# Side-chain substitutions in a minibinder against a YbaK-family protein

The target is a bacterial YbaK/aminoacyl-tRNA synthetase-associated domain-containing protein.

Target sequence: MNRIGQSKVYDTLNALGITFDYLEHPAAPTIEIAKQYWTNLESTHCKNLFFRNHKGNRHYLVIFDCDQNLAIHDLEHLLKQGKLSFASEKRMVKYLGLYPGSVSPFGLVNDTEHHVYVFLDENLKKANKLSFHPNDNRASIAIKTEDFIRYMNATGNGYEWIKLYGEKEG

Starting binder sequence: MMTKKEEIEELLSIVFDIVSKPIEAAYEMGYIKKPEEYMEIIDEIEEIIKKLVEFDLVSYEELKELIKKKSPKELRKILKKKLKKN

Here is the predicted structure of the unmutated complex.
Amino acid sequence: MNRIGQSKVYDTLNALGITFDYLEHPAAPTIEIAKQYWTNLESTHCKNLFFRNHKGNRHYLVIFDCDQNLAIHDLEHLLKQGKLSFASEKRMVKYLGLYPGSVSPFGLVNDTEHHVYVFLDENLKKANKLSFHPNDNRASIAIKTEDFIRYMNATGNGYEWIKLYGEKEG
Amino acid sequence: MMTKKEEIEELLSIVFDIVSKPIEAAYEMGYIKKPEEYMEIIDEIEEIIKKLVEFDLVSYEELKELIKKKSPKELRKILKKKLKKN
Repeated sequence: MNRIGQSKVYDTLNALGITFDYLEHPAAPTIEIAKQYWTNLESTHCKNLFFRNHKGNRHYLVIFDCDQNLAIHDLEHLLKQGKLSFASEKRMVKYLGLYPGSVSPFGLVNDTEHHVYVFLDENLKKANKLSFHPNDNRASIAIKTEDFIRYMNATGNGYEWIKLYGEKEG
Repeated sequence: MMTKKEEIEELLSIVFDIVSKPIEAAYEMGYIKKPEEYMEIIDEIEEIIKKLVEFDLVSYEELKELIKKKSPKELRKILKKKLKKN
């Protein structure tokens, strides 16, 4: 087991029979840095944002296509969870077992209380593969979208697919 | 006639509006790069406010005025002192 990332991520994927592509790279704490390395990984790449509500008693993970730029105010309107703010590093560690710059849906392996609710960009369903950090921004892994959905169902966390940006069909 | 729970909820809402939202705006505009560091200060302020209200150490009106008048770092410092006198 020589892979960069939290071993629990790989243990979980293996237990579910999920195969993955793997890429090591220098630390990539931002989307701009990570894009430089992702040219070697055939997948749809995501932004992963971690929020709290204004009371600080609920937490949300929002995952969407990395080519989109969604402001917090737009997300507040779309998610209908009231006022949102960025979560502190302590909250990231407490609920996802990860640090700023390494936020990932794979942090849910550390959320034993199933506290975090996840909003998924519905357009990601159309991707062949999705890629995320294995809770360590020095690596990226890509899995089939159907296997990502199997992973999400296995976490026990609540989640929903949501329209986060515009079509003109309505 | 607010309960302690209602006072805490209102005070945390004021912290959000006066302290948290400007940090988020500054981040969106590119003026700060690590908003999570500022959110650490806010988390501390919120926890101290909960304790101060729960133990009747500072009145709702005094907390409300402090939140409105002090910077986040000054607010944290003042509130820590009030808790320590306990």

All structures and binding outcomes described here come from computational prediction rather than measurement.

## 1. Variant E24T+M39V

If E24T+M39V is made in the starting design, binding is predicted to be far poorer. The binder's Glu24, on helix 1, lies against target Ile72, Ser85 and Phe86, while its Met39, on helix 2, rests on target Phe86 and Ser88. The variant yields no reliable model of the complex. Both new side chains are β-branched and may sit poorly in a helix, but neither can be blamed individually. The starting design remains the working design.

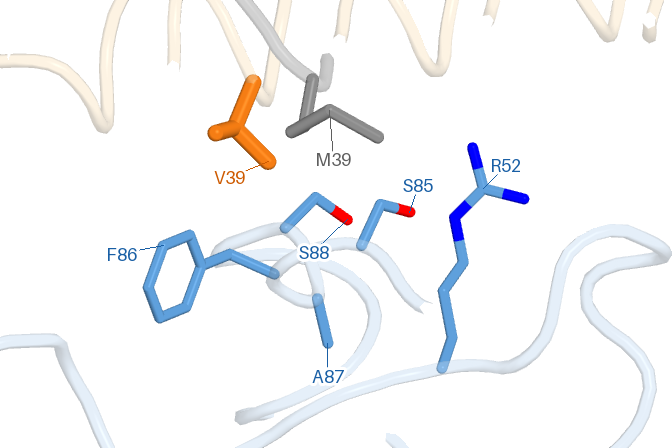
M39V is shown near target Phe86 and Ser88, with the old side chain in gray, the new one in orange and target residues in blue. Each close-up shows one of several predicted models, with close polar atoms joined by dashes; the text follows the consensus of the predictions, so the two can differ.

## 2. Variant D43A

With D43A in place, the binder is expected to bind far more weakly. Asp43, on helix 2, forms salt bridges with target Arg52 and Arg91 and a hydrogen bond with target Ser88. A methyl group can supply none of these, which probably explains why no dependable binding mode emerges. Asp43 is retained.

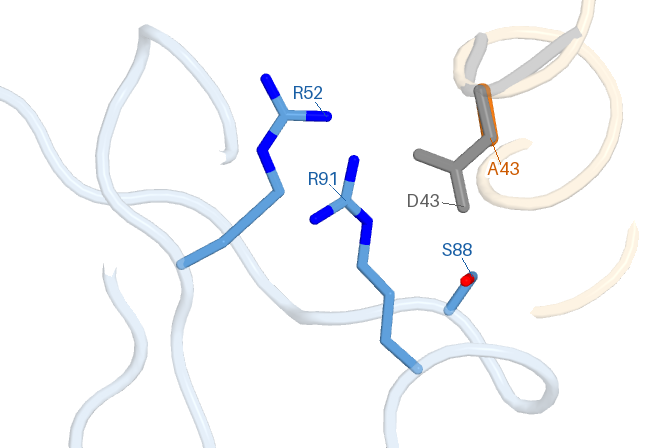
D43A, superposed on the working design's pose, is shown with target Arg52, Ser88 and Arg91.

## 3. Variant M39K

Taken on its own, M39K appears to disfavor binding strongly in the prediction. Lysine is about as long as methionine, but it brings a positive charge to a position that rests on target Phe86 and Ser88, close to target Arg52. Repulsion or the cost of burying that charge may be responsible, although the complex is too uncertain to tell. The substitution is discarded.

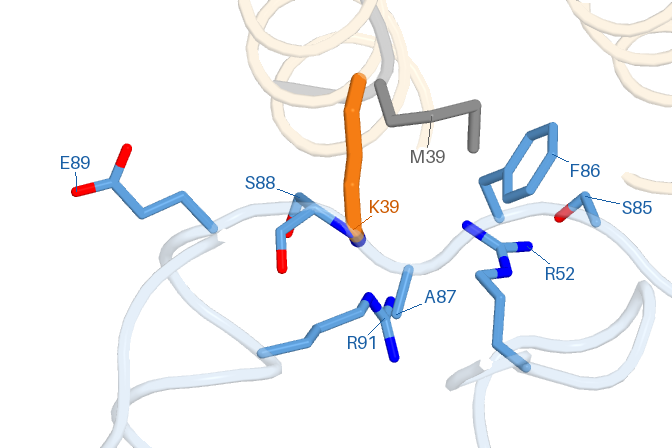
M39K is overlaid on the working design's pose, near target Arg52, Phe86, Ser88 and Arg91.

## 4. Variant D43E

If D43E is made, the modelled binding is far poorer. Glutamate keeps the negative charge and adds only a methylene group, yet the binder no longer docks convincingly. Charge alone therefore seems insufficient: the shorter aspartate may hold its carboxylate just where target Arg52, Arg91 and Ser88 can all engage it. The working design is unchanged.

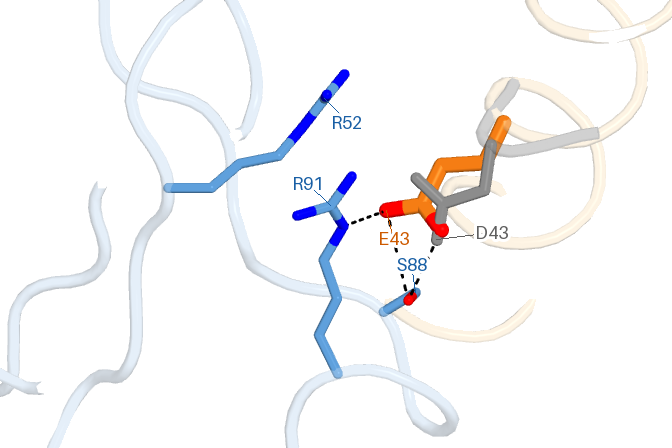
D43E is shown beside target Arg52, Ser88 and Arg91.

## 5. Variant E24L+E36Q

With E24L+E36Q in place, the binder is predicted to bind better. Glu24 places a carboxylate against target Ile72 and Phe86 and near the like charge of target Glu76. Leu24 gives up a contact with target Ser85, but meets the two hydrophobic residues with a nonpolar side chain and removes the charge conflict. On helix 2, Gln36 keeps the glutamate's contacts with target Ser88 and Pro100 and also reaches Met92.

Elsewhere, binder Tyr27 gains a contact with target Ile72, although binder Glu40 comes near the like-charged target Glu89. Removing charge from largely nonpolar surroundings is a plausible source of the gain, but the two substitutions cannot be credited separately. Both enter the working design.

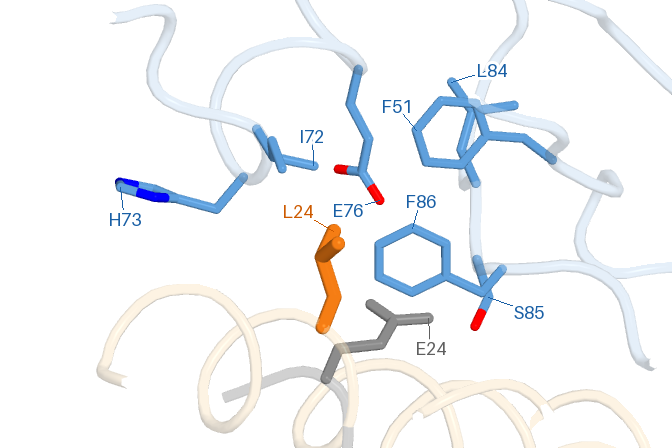
E24L is shown among target Phe51, Ile72, Glu76, Ser85 and Phe86.

## 6. Variant E46R

By itself, E46R appears to disfavor predicted binding heavily. Glu46 lies one helical turn beyond Asp43 and forms its own salt bridge with target Arg52. Arginine would turn that attraction into repulsion, which fits the absence of a credible complex. Glu46 stays.

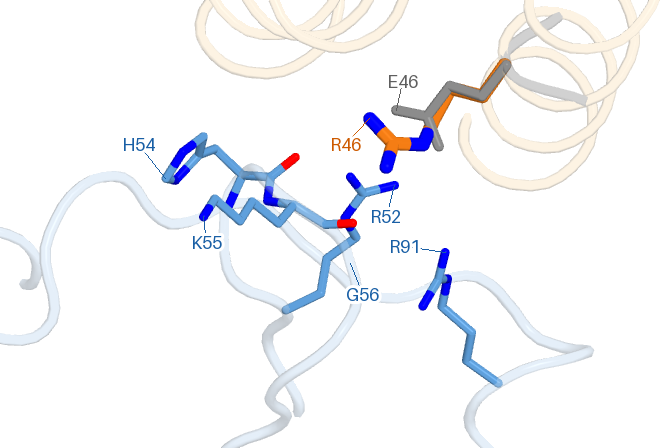
E46R, placed on the working design's pose, is shown with target Arg52, His54, Lys55 and Arg91.

## 7. Variant S13D

If S13D is made, binding is predicted to be poorer. Ser13, on helix 1, only grazes target Lys83. Asp13 instead lies against target His54 and hydrogen-bonds to it, with one bond involving the backbone. However, binder Phe16 loses its contacts with target Leu84 and Ser85, and binder Gln36 loses target Ser88. The new bonds may thus come at the expense of a better fit along the target's strand. Ser13 is kept.

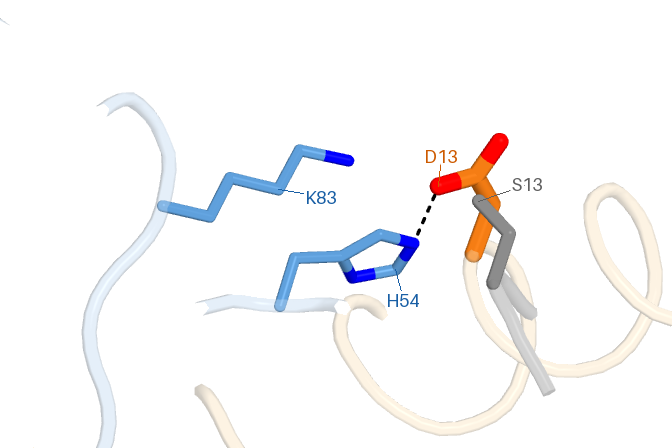
S13D is shown with target His54 and Lys83.

## 8. Variant Y27R+E28R

With Y27R+E28R in place, the computed binding is much weaker. On helix 1, Tyr27 covers target Ile72 and Phe86, while Glu28 touches Ile72 and hydrogen-bonds to its backbone. Two arginines would replace an aromatic ring and a hydrogen-bond acceptor with flexible, positively charged donors, and the binder finds no well-defined placement. Either substitution could be responsible, and neither is adopted.

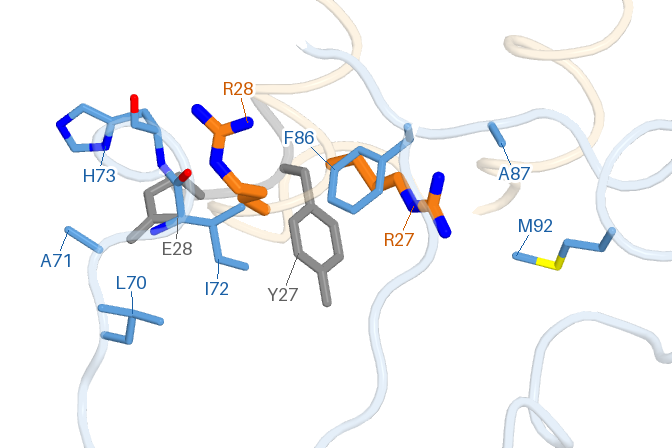
Y27R+E28R is superposed on the working design's pose, near target Ala71, Ile72, His73 and Phe86.

## 9. Variant D43F

Taken alone, D43F is predicted to disfavor binding strongly. A phenyl ring can in principle stack against arginine, but it cannot reproduce the aspartate's salt bridges to target Arg52 and Arg91 or its hydrogen bond to Ser88. No trustworthy complex is obtained, suggesting that stacking is no substitute here. The working design keeps Asp43.

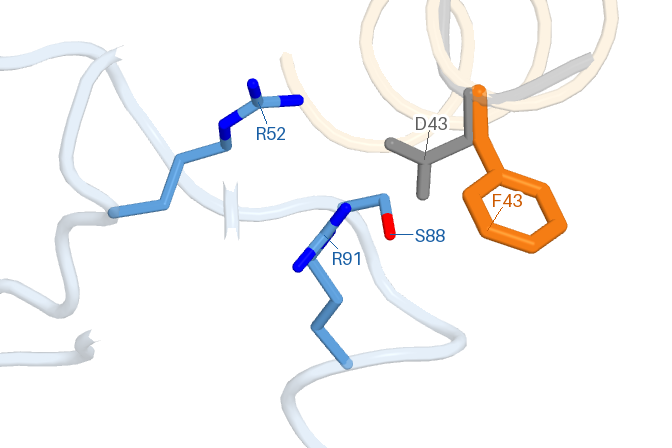
D43F is overlaid on the working design's pose, with target Arg52, Ser88 and Arg91.

## 10. Variant E46K

If E46K is made, binding is expected to be far poorer. Like arginine, lysine removes the carboxylate that pairs with target Arg52 and leaves the binding mode unresolved. The shared positive charge is the likely cause, although two charge reversals cannot distinguish the lost salt bridge from the added repulsion. E46K is set aside.

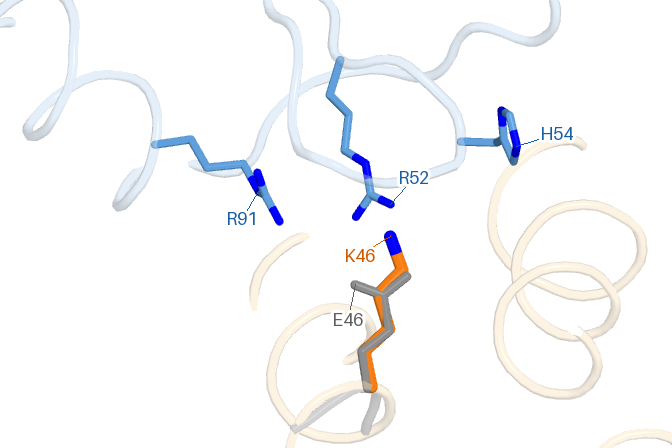
E46K, laid onto the working design's pose, is shown with target Arg52, His54 and Arg91.

## 11. Variant P35W

With P35W in place, the binder is predicted to bind far worse. Pro35, early in helix 2, sets its compact ring against target Phe86. Tryptophan offers more hydrophobic surface, yet gives no reliable docked structure. The indole may be too large for the space, or proline may be needed to shape the start of the helix. Pro35 is retained.

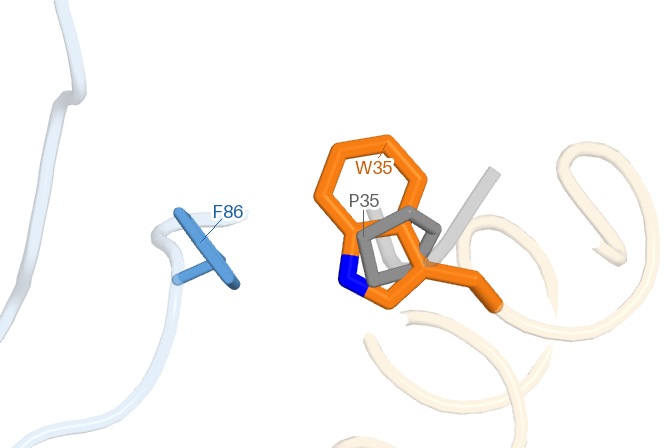
P35W is shown next to target Phe86.

## 12. Variant D43W

On its own, D43W appears to disfavor modelled binding severely. The bulky, neutral indole cannot form salt bridges with target Arg52 and Arg91, and the binder's placement again becomes uncertain. Together with the alanine, glutamate and phenylalanine variants, this suggests that the site requires both the charge and the length of aspartate. The working design is unaltered.

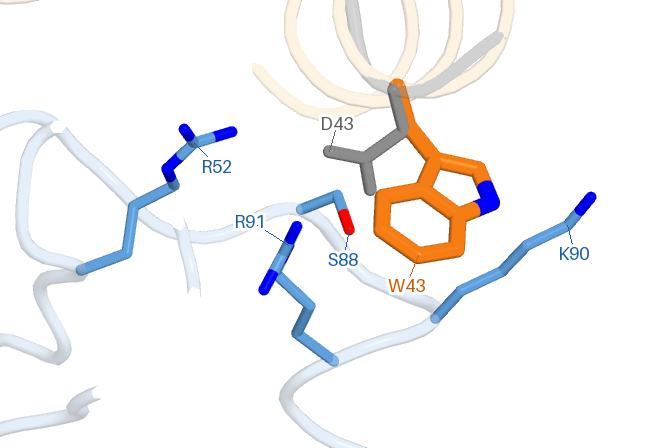
D43W is superposed on the working design's pose, beside target Arg52, Ser88, Lys90 and Arg91.

## 13. Variant M39A

If M39A is made, binding is predicted to be far better. In the working design, Met39 touches target Arg52, Phe86 and Ser88; Ala39 keeps only the latter two. On helix 1, Ser13 and Ser20 gain hydrogen bonds to target Lys83 and Ser85 respectively, and Asp17 now lies against Lys83. On helix 2, Gln36 and Glu40 lose contact with target Ser88, and Glu40 loses its hydrogen bond to the backbone of target Glu89.

The smaller side chain seems to let the binder settle differently, with helix 1 better seated. This reading fits the earlier results with lysine and valine, both larger than alanine, although valine was tested only alongside E24T. M39A joins the working design.

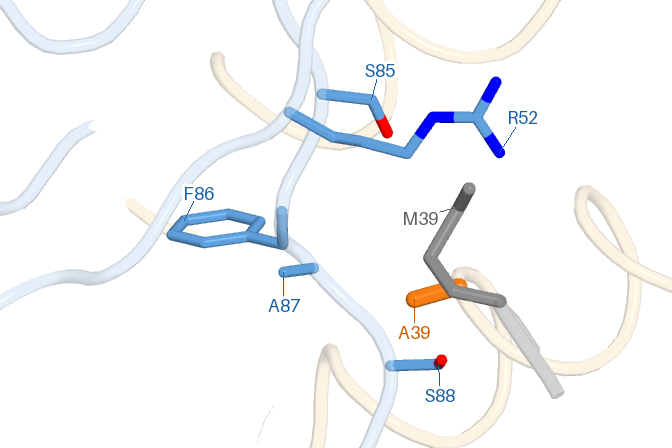
M39A is shown with target Arg52, Ser85, Phe86 and Ser88.

## 14. Variant E9D+I42L

With E9D+I42L in place, the binder is expected to bind worse. Glu9, on helix 1, reaches target Lys55, whereas the shorter Asp9 makes no persistent contact with the target. On helix 2, Leu42 only brushes target Arg52 and Ser85, as Ile42 does, and binder Glu40 regains its contact with target Ser88. The lost reach to Lys55 is the more visible explanation, but an effect of Leu42 on the binder's own packing cannot be excluded. Neither substitution is carried forward.

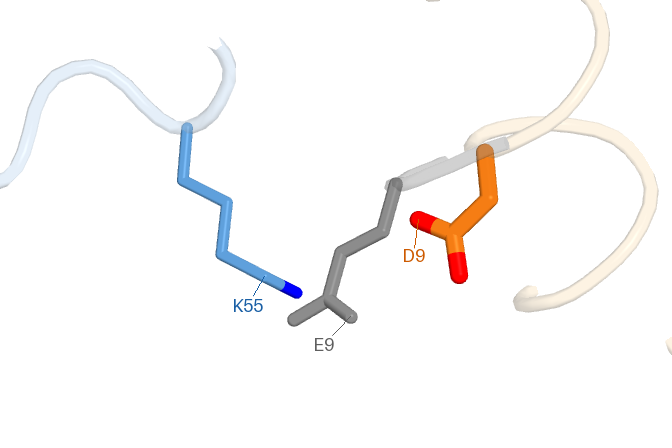
E9D is shown with target Lys55.

## 15. Variant S13K

Taken on its own, S13K appears to disfavor binding in the model. Ser13 now hydrogen-bonds to target Lys83, whereas Lys13 loses that bond and makes only glancing contact with target His54. Binder Phe16 loses target Arg52 and Asn53, and binder Asp17 no longer nestles against Lys83. Binder Glu40 gains contact with target Ser88 and a hydrogen bond to the backbone of Lys90, apparently without compensating. Since both aspartate and lysine loosen the packing of Phe16, this position seems to prefer a small, neutral residue. Ser13 remains.

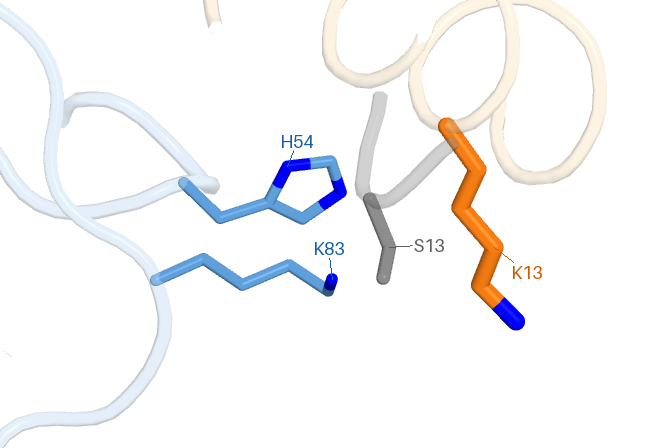
S13K is shown near target His54 and Lys83.

## The resulting design and the target's preferences

The best design carries E24L+E36Q+M39A. It is predicted to bind far better than the starting design, through a confidently modelled interface.

Final binder sequence: MMTKKEEIEELLSIVFDIVSKPILAAYEMGYIKKPQEYAEIIDEIEEIIKKLVEFDLVSYEELKELIKKKSPKELRKILKKKLKKN

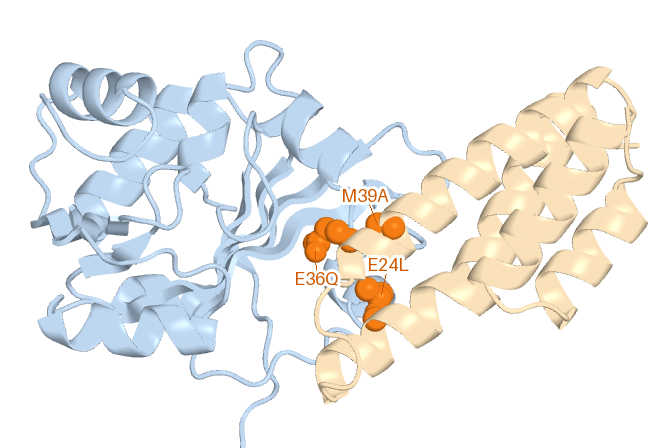
The final complex is shown with the target in pale blue, the binder in pale orange and the side chains that differ from the start as orange spheres.

The predictions favor an acidic pair on helix 2. Binder Asp43 and Glu46 both form salt bridges with target Arg52 and Arg91, and Asp43 also hydrogen-bonds to Ser88. Position 43 accepts none of the replacements tried, even glutamate, and a positive charge at position 46 is strongly disfavored.

Around target Phe86, the models favor hydrophobic groups of suitable size. Binder Leu24 and Tyr27 cover Phe86 and Ile72, with Leu24 also reaching Phe51, while Pro35 and Ala39 meet Phe86 from helix 2. Alanine at position 39 gives the clearest predicted gain from a single substitution. Neutral Gln36, favored together with Leu24, lies against target Met92 and Pro100.

Along helix 1, binder Phe16 rests on target residues 52–54 and 83–85. Ser13 and Asp17 engage target Lys83, Ser20 bonds to Ser85, Glu9 reaches Lys55, and Glu28 bonds to the loop at Ile72 and His73. Phe16, Asp17 and Ser20 were not varied, so their importance is inferred from contacts alone.

Beyond the acidic pair, the predictions argue against tryptophan at position 35, lysine at 39, aspartate or lysine at 13, and the combinations E24T+M39V, Y27R+E28R and E9D+I42L. Overall, they favor precisely placed carboxylates facing the target's arginines, nonpolar cover over Phe86, and small side chains where the two proteins approach closely.